# Substitutions in a two-helix minibinder against a formyl transferase N-terminal domain protein

## Target and site

The target is a formyl transferase N-terminal domain-containing protein from Pseudomonadota; the sequence used may be only one domain of it.

Target sequence: MTVARTATSASPASPWPDRRRIAVVTDPPDGWFAPHAEALTHRLRARGHDACSVSRQEEVPAGDIAFYLSCTRLTPPGLLARNRWNLVVHASALPRGRGFSPLAWQVLEGRNDIPLTMITMAREADAGDIVMQRHLRFRGHELNDEMRARMGAEITGMCFELATAPAPPVVRPQEGEPSHYPRRRPADSRLDPHRTLADQFDLLRTVDNDRYPAFFDLRGHRYVLKIHRQHEGEEG

The site on the target is rich in arginine: Arg73, Arg82, Arg123, Arg183, Arg185, Arg190 and Arg222 all lie in or near it. Between them are nonpolar patches formed by Leu74, Pro76 and Pro77, and by Pro186. Two acidic residues, Glu58 and Asp217, interrupt the positive surface.

The binder is a 77-residue minibinder that meets this site with two helices.

Starting binder sequence: QSNEEMLKDILEMLEEKQKELKKLQEEVAEVKKKGGSPDAKDMVKSLKEEIKEVLQDIAYLKKFIIETIEKIKKEKQ

In helix 1 of the binder, Asp9 forms a salt bridge with target Arg123, while Ile10 and Met13 pack on the Leu74/Pro77 patch. In helix 2, Asp39, Asp42 and Glu50 pair with target arginines, Met43 and Ser46 sit near Arg185 and Pro186, and Asp57, Tyr60, Leu61 and Phe64 cover the stretch from Glu58 to Pro77.

All structures and binding effects here are computed, not measured, and may be wrong. Each round is compared with the best design so far.

## Round 1: M43I and E53R

Both substitutions are in helix 2 of the binder. Met43 packs on target Arg185, and Glu53 lies at the edge of target Arg183 with only slight contact.

Once the M43I and E53R variant is adopted, the binder is predicted to bind the target more loosely. The starting design stays the best so far. Ile43 has no steady contact with the target, and Arg53 brings a positive charge close to Arg183, which is also positive. Repulsion there probably contributes, though the two substitutions are not separated. Binder Asp42 also loses its packing on Pro186, and Tyr60 its packing on Glu58.

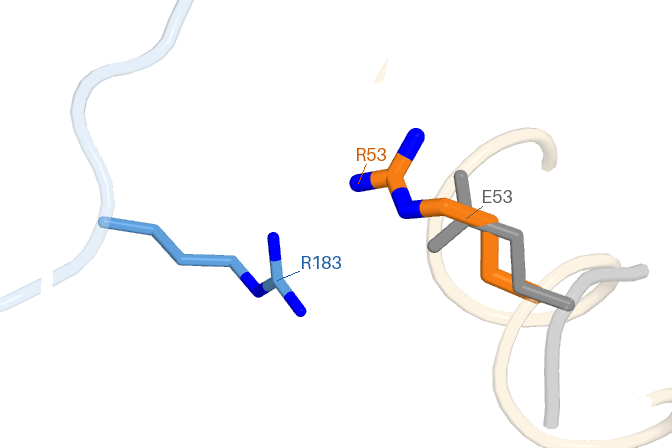
Close-up of E53R with target Arg183; the old side chain is gray, the new one orange and the target blue. Throughout, dashed lines are the polar contacts of just the one model drawn; the discussion ignores those that don't recur across predictions.

## Round 2: D9Y and M43Q

Asp9, in helix 1 of the binder, packs on target Arg123 and forms a salt bridge with it. Met43 again starts from its packing on Arg185.

In the presence of D9Y and M43Q, predicted binding to the target appears diminished, and neither substitution is kept. Tyr9 still packs on Arg123 but has no negative charge to pair with it, a likely part of the loss. Gln43 makes no steady contact, and binder Asp42 again leaves Pro186. A new salt bridge from binder Glu27 to Arg185 does not make up the difference.

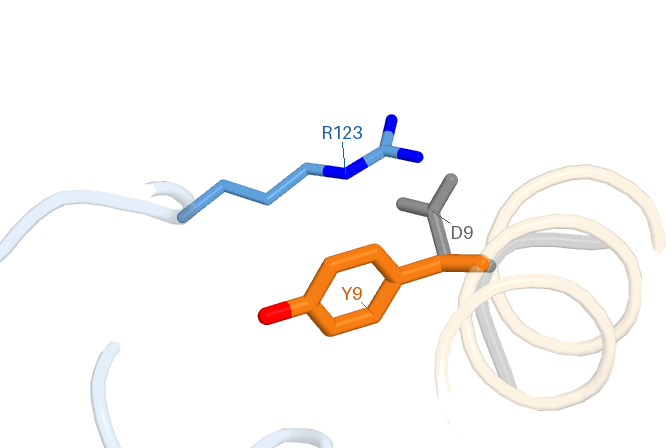
Close-up of D9Y with target Arg123.

## Round 3: M43D and S46L

These two positions are neighbors on helix 2 of the binder: Met43 packs on target Arg185, and Ser46 on target Pro186.

It is through M43D and S46L that the binder is modified, and its modelled affinity for the target falls. The best design so far is unchanged. Asp43 has a charge opposite to that of Arg185 but makes only marginal contact with Arg185, Pro186 and Ala187. Leu46 packs on both Arg185 and Pro186, and Glu27 gains a salt bridge with Arg185, while Asp42 loses its packing on Pro186. The weakened contact at position 43 may matter, but the pair does not show which substitution is responsible.

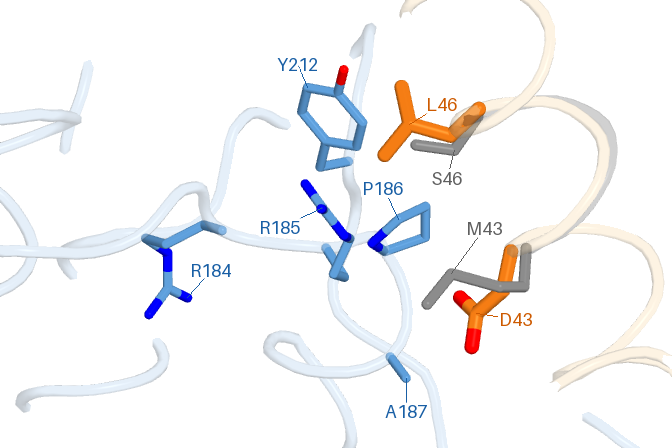
Close-up of S46L and M43D with target Arg184, Arg185, Pro186, Ala187 and Tyr212.

## Round 4: M13Y and Y60P

Met13, in helix 1 of the binder, packs on target Leu74 and Pro77. Tyr60, in helix 2, packs on target Glu58 and Pro76 and forms a hydrogen bond with Glu58.

If M13Y and Y60P are applied to the binder, binding is expected to go down, so both are dropped. Tyr13 itself is well placed, packing on Leu74, Pro76 and Pro77 and hydrogen-bonding to the backbone of Leu74. Pro60 keeps only the packing on Glu58. Nearby, Ile10 loses Pro77, and both Asp57 and Leu61 lose Leu74, although the binder's backbone at Gln56 gains a hydrogen bond to Arg73. Proline fits poorly inside a helix, which may explain part of the disturbance.

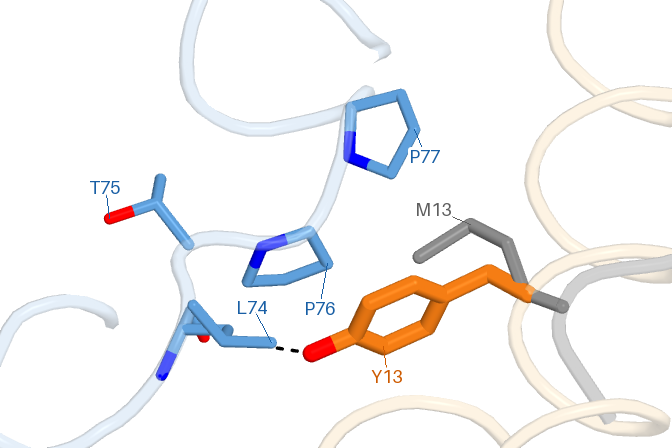
Close-up of M13Y with target Leu74, Thr75, Pro76 and Pro77.

## Round 5: S46W and Y60H

Ser46 of the binder starts from its packing on target Pro186, and Tyr60 from its packing on Glu58 and Pro76 and its hydrogen bond to Glu58.

Carrying S46W and Y60H, the binder is, in relation to the best design so far, predicted to be unchanged in binding, and the substitutions are not carried forward. Trp46 spreads over Arg183, Arg185 and Pro186, as a large aromatic side chain can. His60 only grazes Arg73. Binder Met6 gains packing on Pro77, and Arg185 exchanges its salt bridge with Glu50 for one with Glu27. Gains and losses may offset each other.

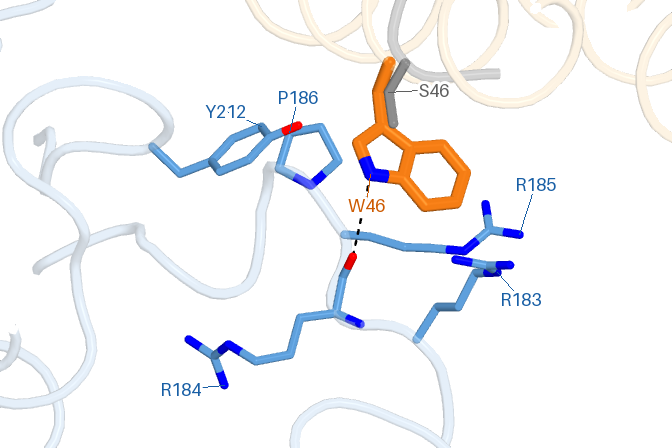
Close-up of S46W with target Arg183, Arg184, Arg185, Pro186 and Tyr212.

## Round 6: D57N and K63E

Both positions are in helix 2 of the binder. Asp57 packs on target Leu74, while Lys63 has no steady contact with the target.

Once the D57N and K63E variant is adopted, the binder is predicted to bind the target more tightly. It becomes the best design so far, and both substitutions are carried forward. Asn57 keeps the packing on Leu74 and adds a hydrogen bond to that residue's backbone, a likely source of some of the gain. Glu63 still has no steady contact, so its share is unknown. Elsewhere in the binder, Lys17 now packs on Leu74, and Tyr60 hydrogen-bonds to the backbone of Glu58.

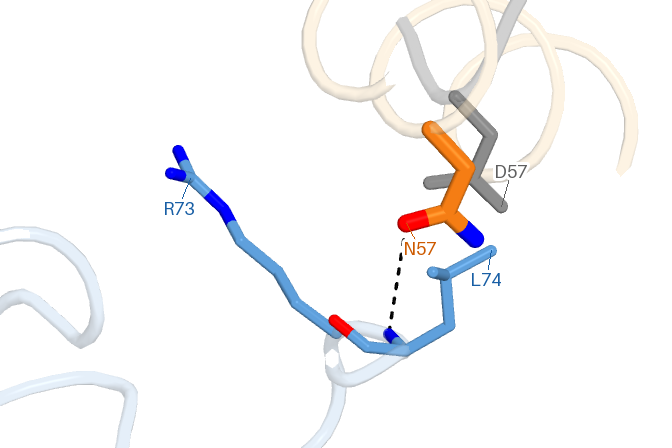
Close-up of D57N with target Arg73 and Leu74.

## Round 7: E16R

Glu16, in helix 1 of the binder, forms a salt bridge with target Arg123. The substitution reverses its charge.

In the presence of E16R, predicted binding to the target appears unaffected, and the best design so far keeps Glu16. Arg16 has no steady contact with the target, and Tyr60 loses its hydrogen bond to the backbone of Glu58. The salt bridge from position 16 seems to add little, perhaps because other acidic residues of the binder lie near Arg123.

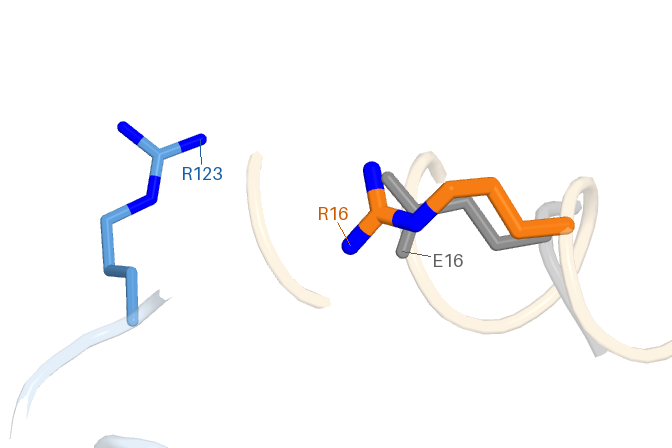
Close-up of E16R with target Arg123.

## Round 8: E16S

The same Glu16 is replaced by a small, uncharged residue, again at the cost of the salt bridge with target Arg123.

It is through E16S that the binder is modified, and its modelled affinity for the target holds steady. Glu16 is retained. Ser16 has no steady contact with the target. With both a positive and a neutral residue giving the same result, this position appears tolerant.

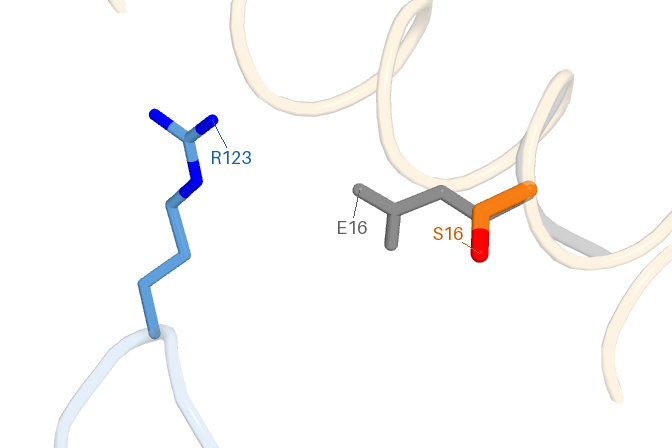
Close-up of E16S with target Arg123.

## Round 9: K17Q and L61F

Lys17, in helix 1 of the binder, packs on target Leu74. Leu61, in helix 2, packs on target Leu74 and Pro76.

If K17Q and L61F are applied to the binder, binding is expected to go down sharply, and both are rejected. The model does not settle on a reliable placement for this variant, so there are no new contacts to interpret. The larger phenylalanine may not fit where leucine does, but the two substitutions are not tested apart.

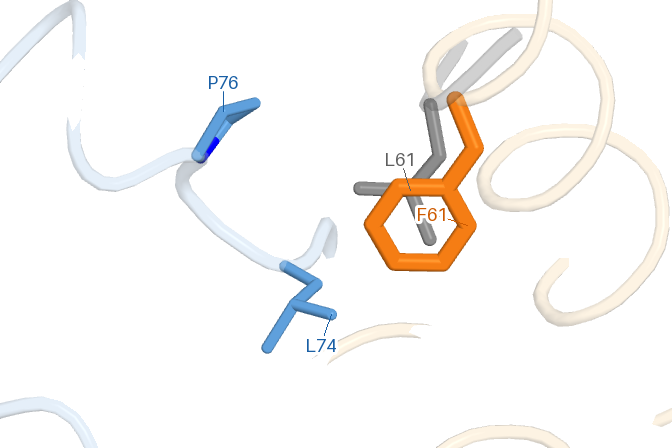
Close-up of L61F with target Leu74 and Pro76.

## Round 10: Q56E and Y60L

Gln56, in helix 2 of the binder, has no steady contact with the target. Tyr60 packs on target Glu58, Arg73 and Pro76, and hydrogen-bonds to both the side chain and the backbone of Glu58.

Carrying Q56E and Y60L, the binder is, in relation to the best design so far, predicted to be improved in binding. Both substitutions are carried forward. Leu60 gives up the hydrogen bonds but keeps all the packing, and Glu56 lightly touches Arg73. Around them, Asn57 gains packing on Arg73, Phe64 packs on Arg82, and Glu67 forms a salt bridge with Arg82. A nonpolar side chain seems sufficient at position 60, though the credit cannot be divided within the pair.

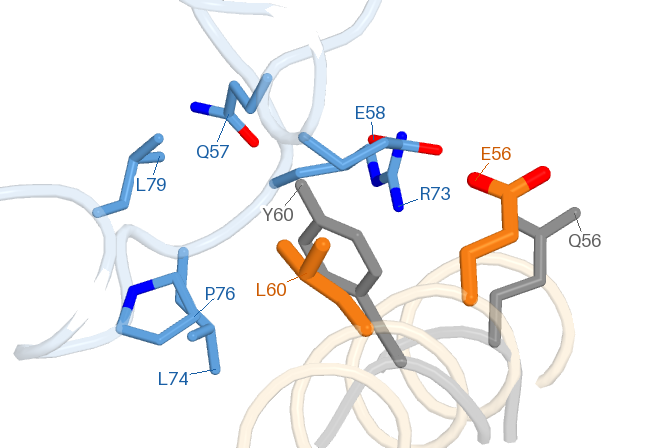
Close-up of Y60L and Q56E with target Gln57, Glu58, Arg73, Leu74, Pro76 and Leu79.

## Round 11: I10T

Ile10, in helix 1 of the binder, packs on target Pro77.

Once the I10T variant is adopted, the binder is predicted to bind the target more tightly, and Thr10 is carried forward. The smaller, more polar threonine makes only slight contact with Pro77. The listed contacts therefore do not explain the gain.

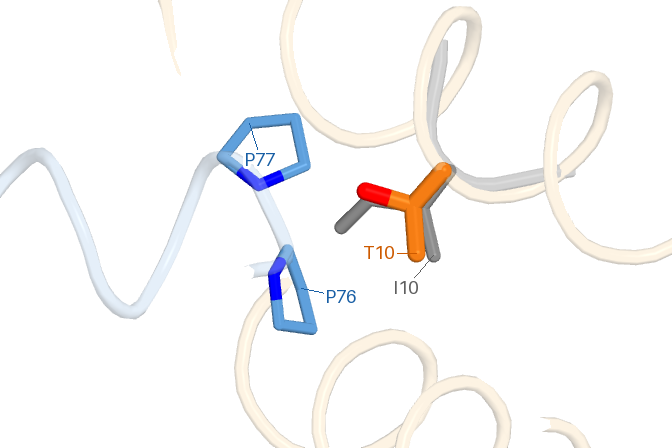
Close-up of I10T with target Pro76 and Pro77.

## Round 12: E50D and L61K

Glu50, in helix 2 of the binder, packs on target Arg183 and forms salt bridges with Arg183 and Arg185. Leu61 packs on target Leu74 and Pro76.

In the presence of E50D and L61K, predicted binding to the target appears strongly diminished, and neither substitution is kept. Once more the model gives no dependable placement, so the new contacts cannot be read. Putting a charged lysine against a nonpolar patch is a plausible cause. Aspartate keeps the charge at position 50 but is shorter, and its effect is not isolated.

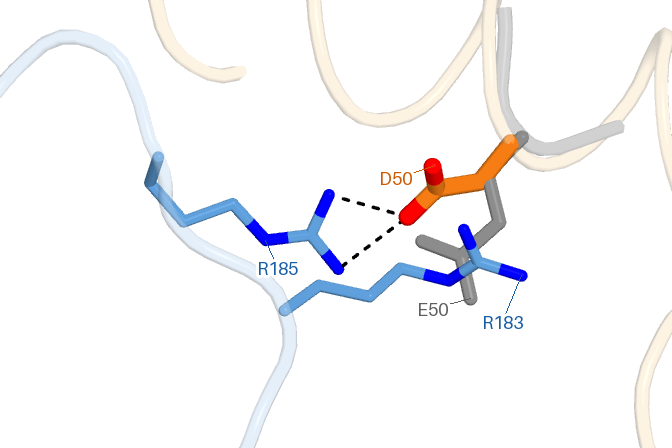
Close-up of E50D with target Arg183 and Arg185.

## Round 13: E12I and E67M

Glu12, in helix 1 of the binder, packs on target Arg123 and forms a salt bridge with it. Glu67, in helix 2, forms a salt bridge with target Arg82.

It is through E12I and E67M that the binder is modified, and its modelled affinity for the target holds steady. The best design so far keeps both glutamates. Ile12 and Met67 make only light contact with Arg123 and Arg82, and both salt bridges are gone. Binder Met13 gains packing on Arg123, which may compensate in part.

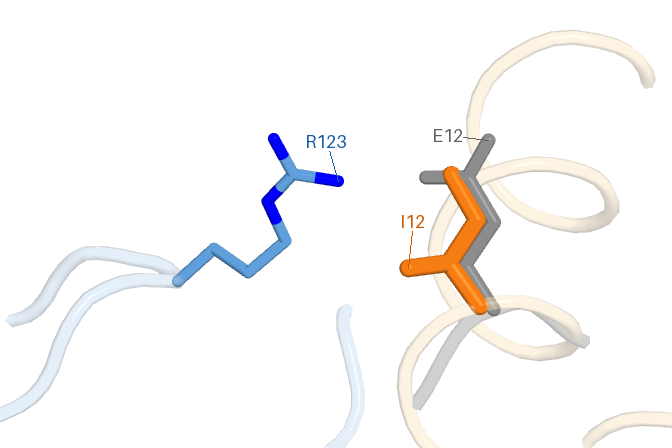
Close-up of E12I with target Arg123.

## Round 14: N57H

Asn57, in helix 2 of the binder, packs on target Arg73 and Leu74 and hydrogen-bonds to the backbone of Leu74.

If N57H is applied to the binder, binding is expected to go down, and Asn57 stays. His57 still packs on Arg73 and Leu74, but the hydrogen bond is absent, which is the likeliest local reason. Contacts also weaken elsewhere in the binder: Asp9 loses its salt bridge with Arg123, Glu12 its packing on Arg123, and Leu60 its packing on Arg73.

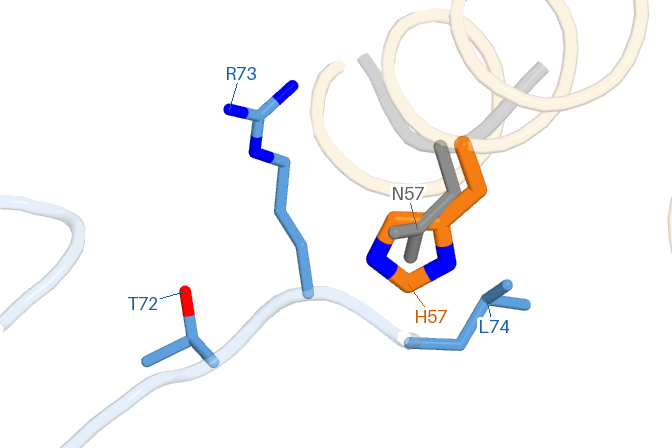
Close-up of N57H with target Thr72, Arg73 and Leu74.

## Round 15: L47P and E56I

Both positions are in helix 2 of the binder and make only slight contact with the target, Leu47 with Arg185 and Glu56 with Arg73.

Carrying L47P and E56I, the binder is, in relation to the best design so far, predicted to be severely impaired in binding, and both are discarded. Pro47 has no steady contact, Ile56 still only skims Arg73, and the whole binder shifts on the target. Glu12 loses its packing on Arg123 and Asp39 its salt bridge with Arg190, while Lys45 moves close to the like-charged Arg183. Proline's tendency to disrupt helices is the probable cause, although E56I is not tested alone.

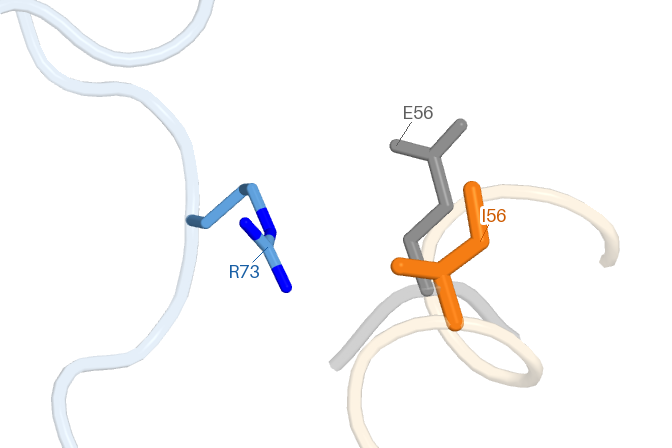
Close-up of E56I with target Arg73.

## Final design

The overall best is the design from round 11, which carries I10T, Q56E, D57N, Y60L and K63E. It is predicted to bind far more strongly than the starting design.

Final binder sequence: QSNEEMLKDTLEMLEEKQKELKKLQEEVAEVKKKGGSPDAKDMVKSLKEEIKEVLENIALLKEFIIETIEKIKKEKQ

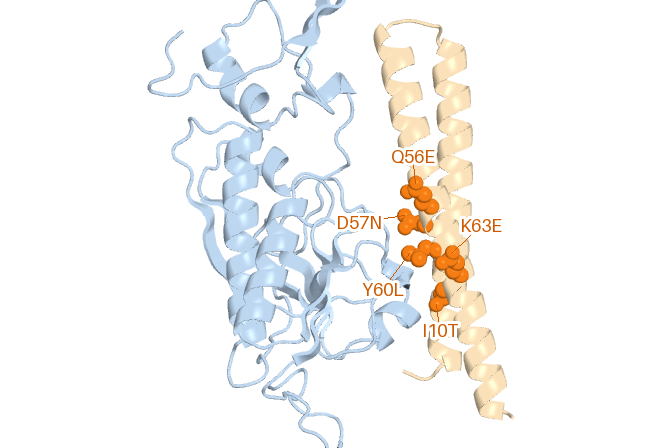
The whole final complex, with the target pale blue, the binder pale orange and the side chains that differ from the start shown as orange spheres.

## What this target wants from a binder

The predictions favor a binder that matches the target's arginines with acidic side chains and its leucine and prolines with nonpolar ones. In the final model, Asp39, Asp42, Glu50 and Glu53 serve the arginines from Arg183 to Arg222, Asp9 and Glu12 serve Arg123, and Glu67 serves Arg82. Not every salt bridge appears to count equally: position 16 tolerates both arginine and serine, and replacing Glu12 and Glu67 together costs nothing overall.

Leu61 and Phe64 cover the Leu74/Pro76 region. Leucine looks best kept at position 61, since both variants that change it fare far worse, though each also carries a second substitution. Position 60 accepts leucine, while proline appears in a weaker pair. Position 57 favors asparagine, which can both pack on Leu74 and hydrogen-bond to its backbone; histidine, tested alone, is predicted to be worse.

Methionine is the safest choice at position 43, where isoleucine, glutamine and aspartate all appear in weaker pairs. Threonine is favored over isoleucine at position 10, for reasons the contacts do not show. The predictions advise against positive charge facing the arginines around Arg183, against charge at position 61, and against proline within helix 2, with the caution that these warnings rest on paired substitutions.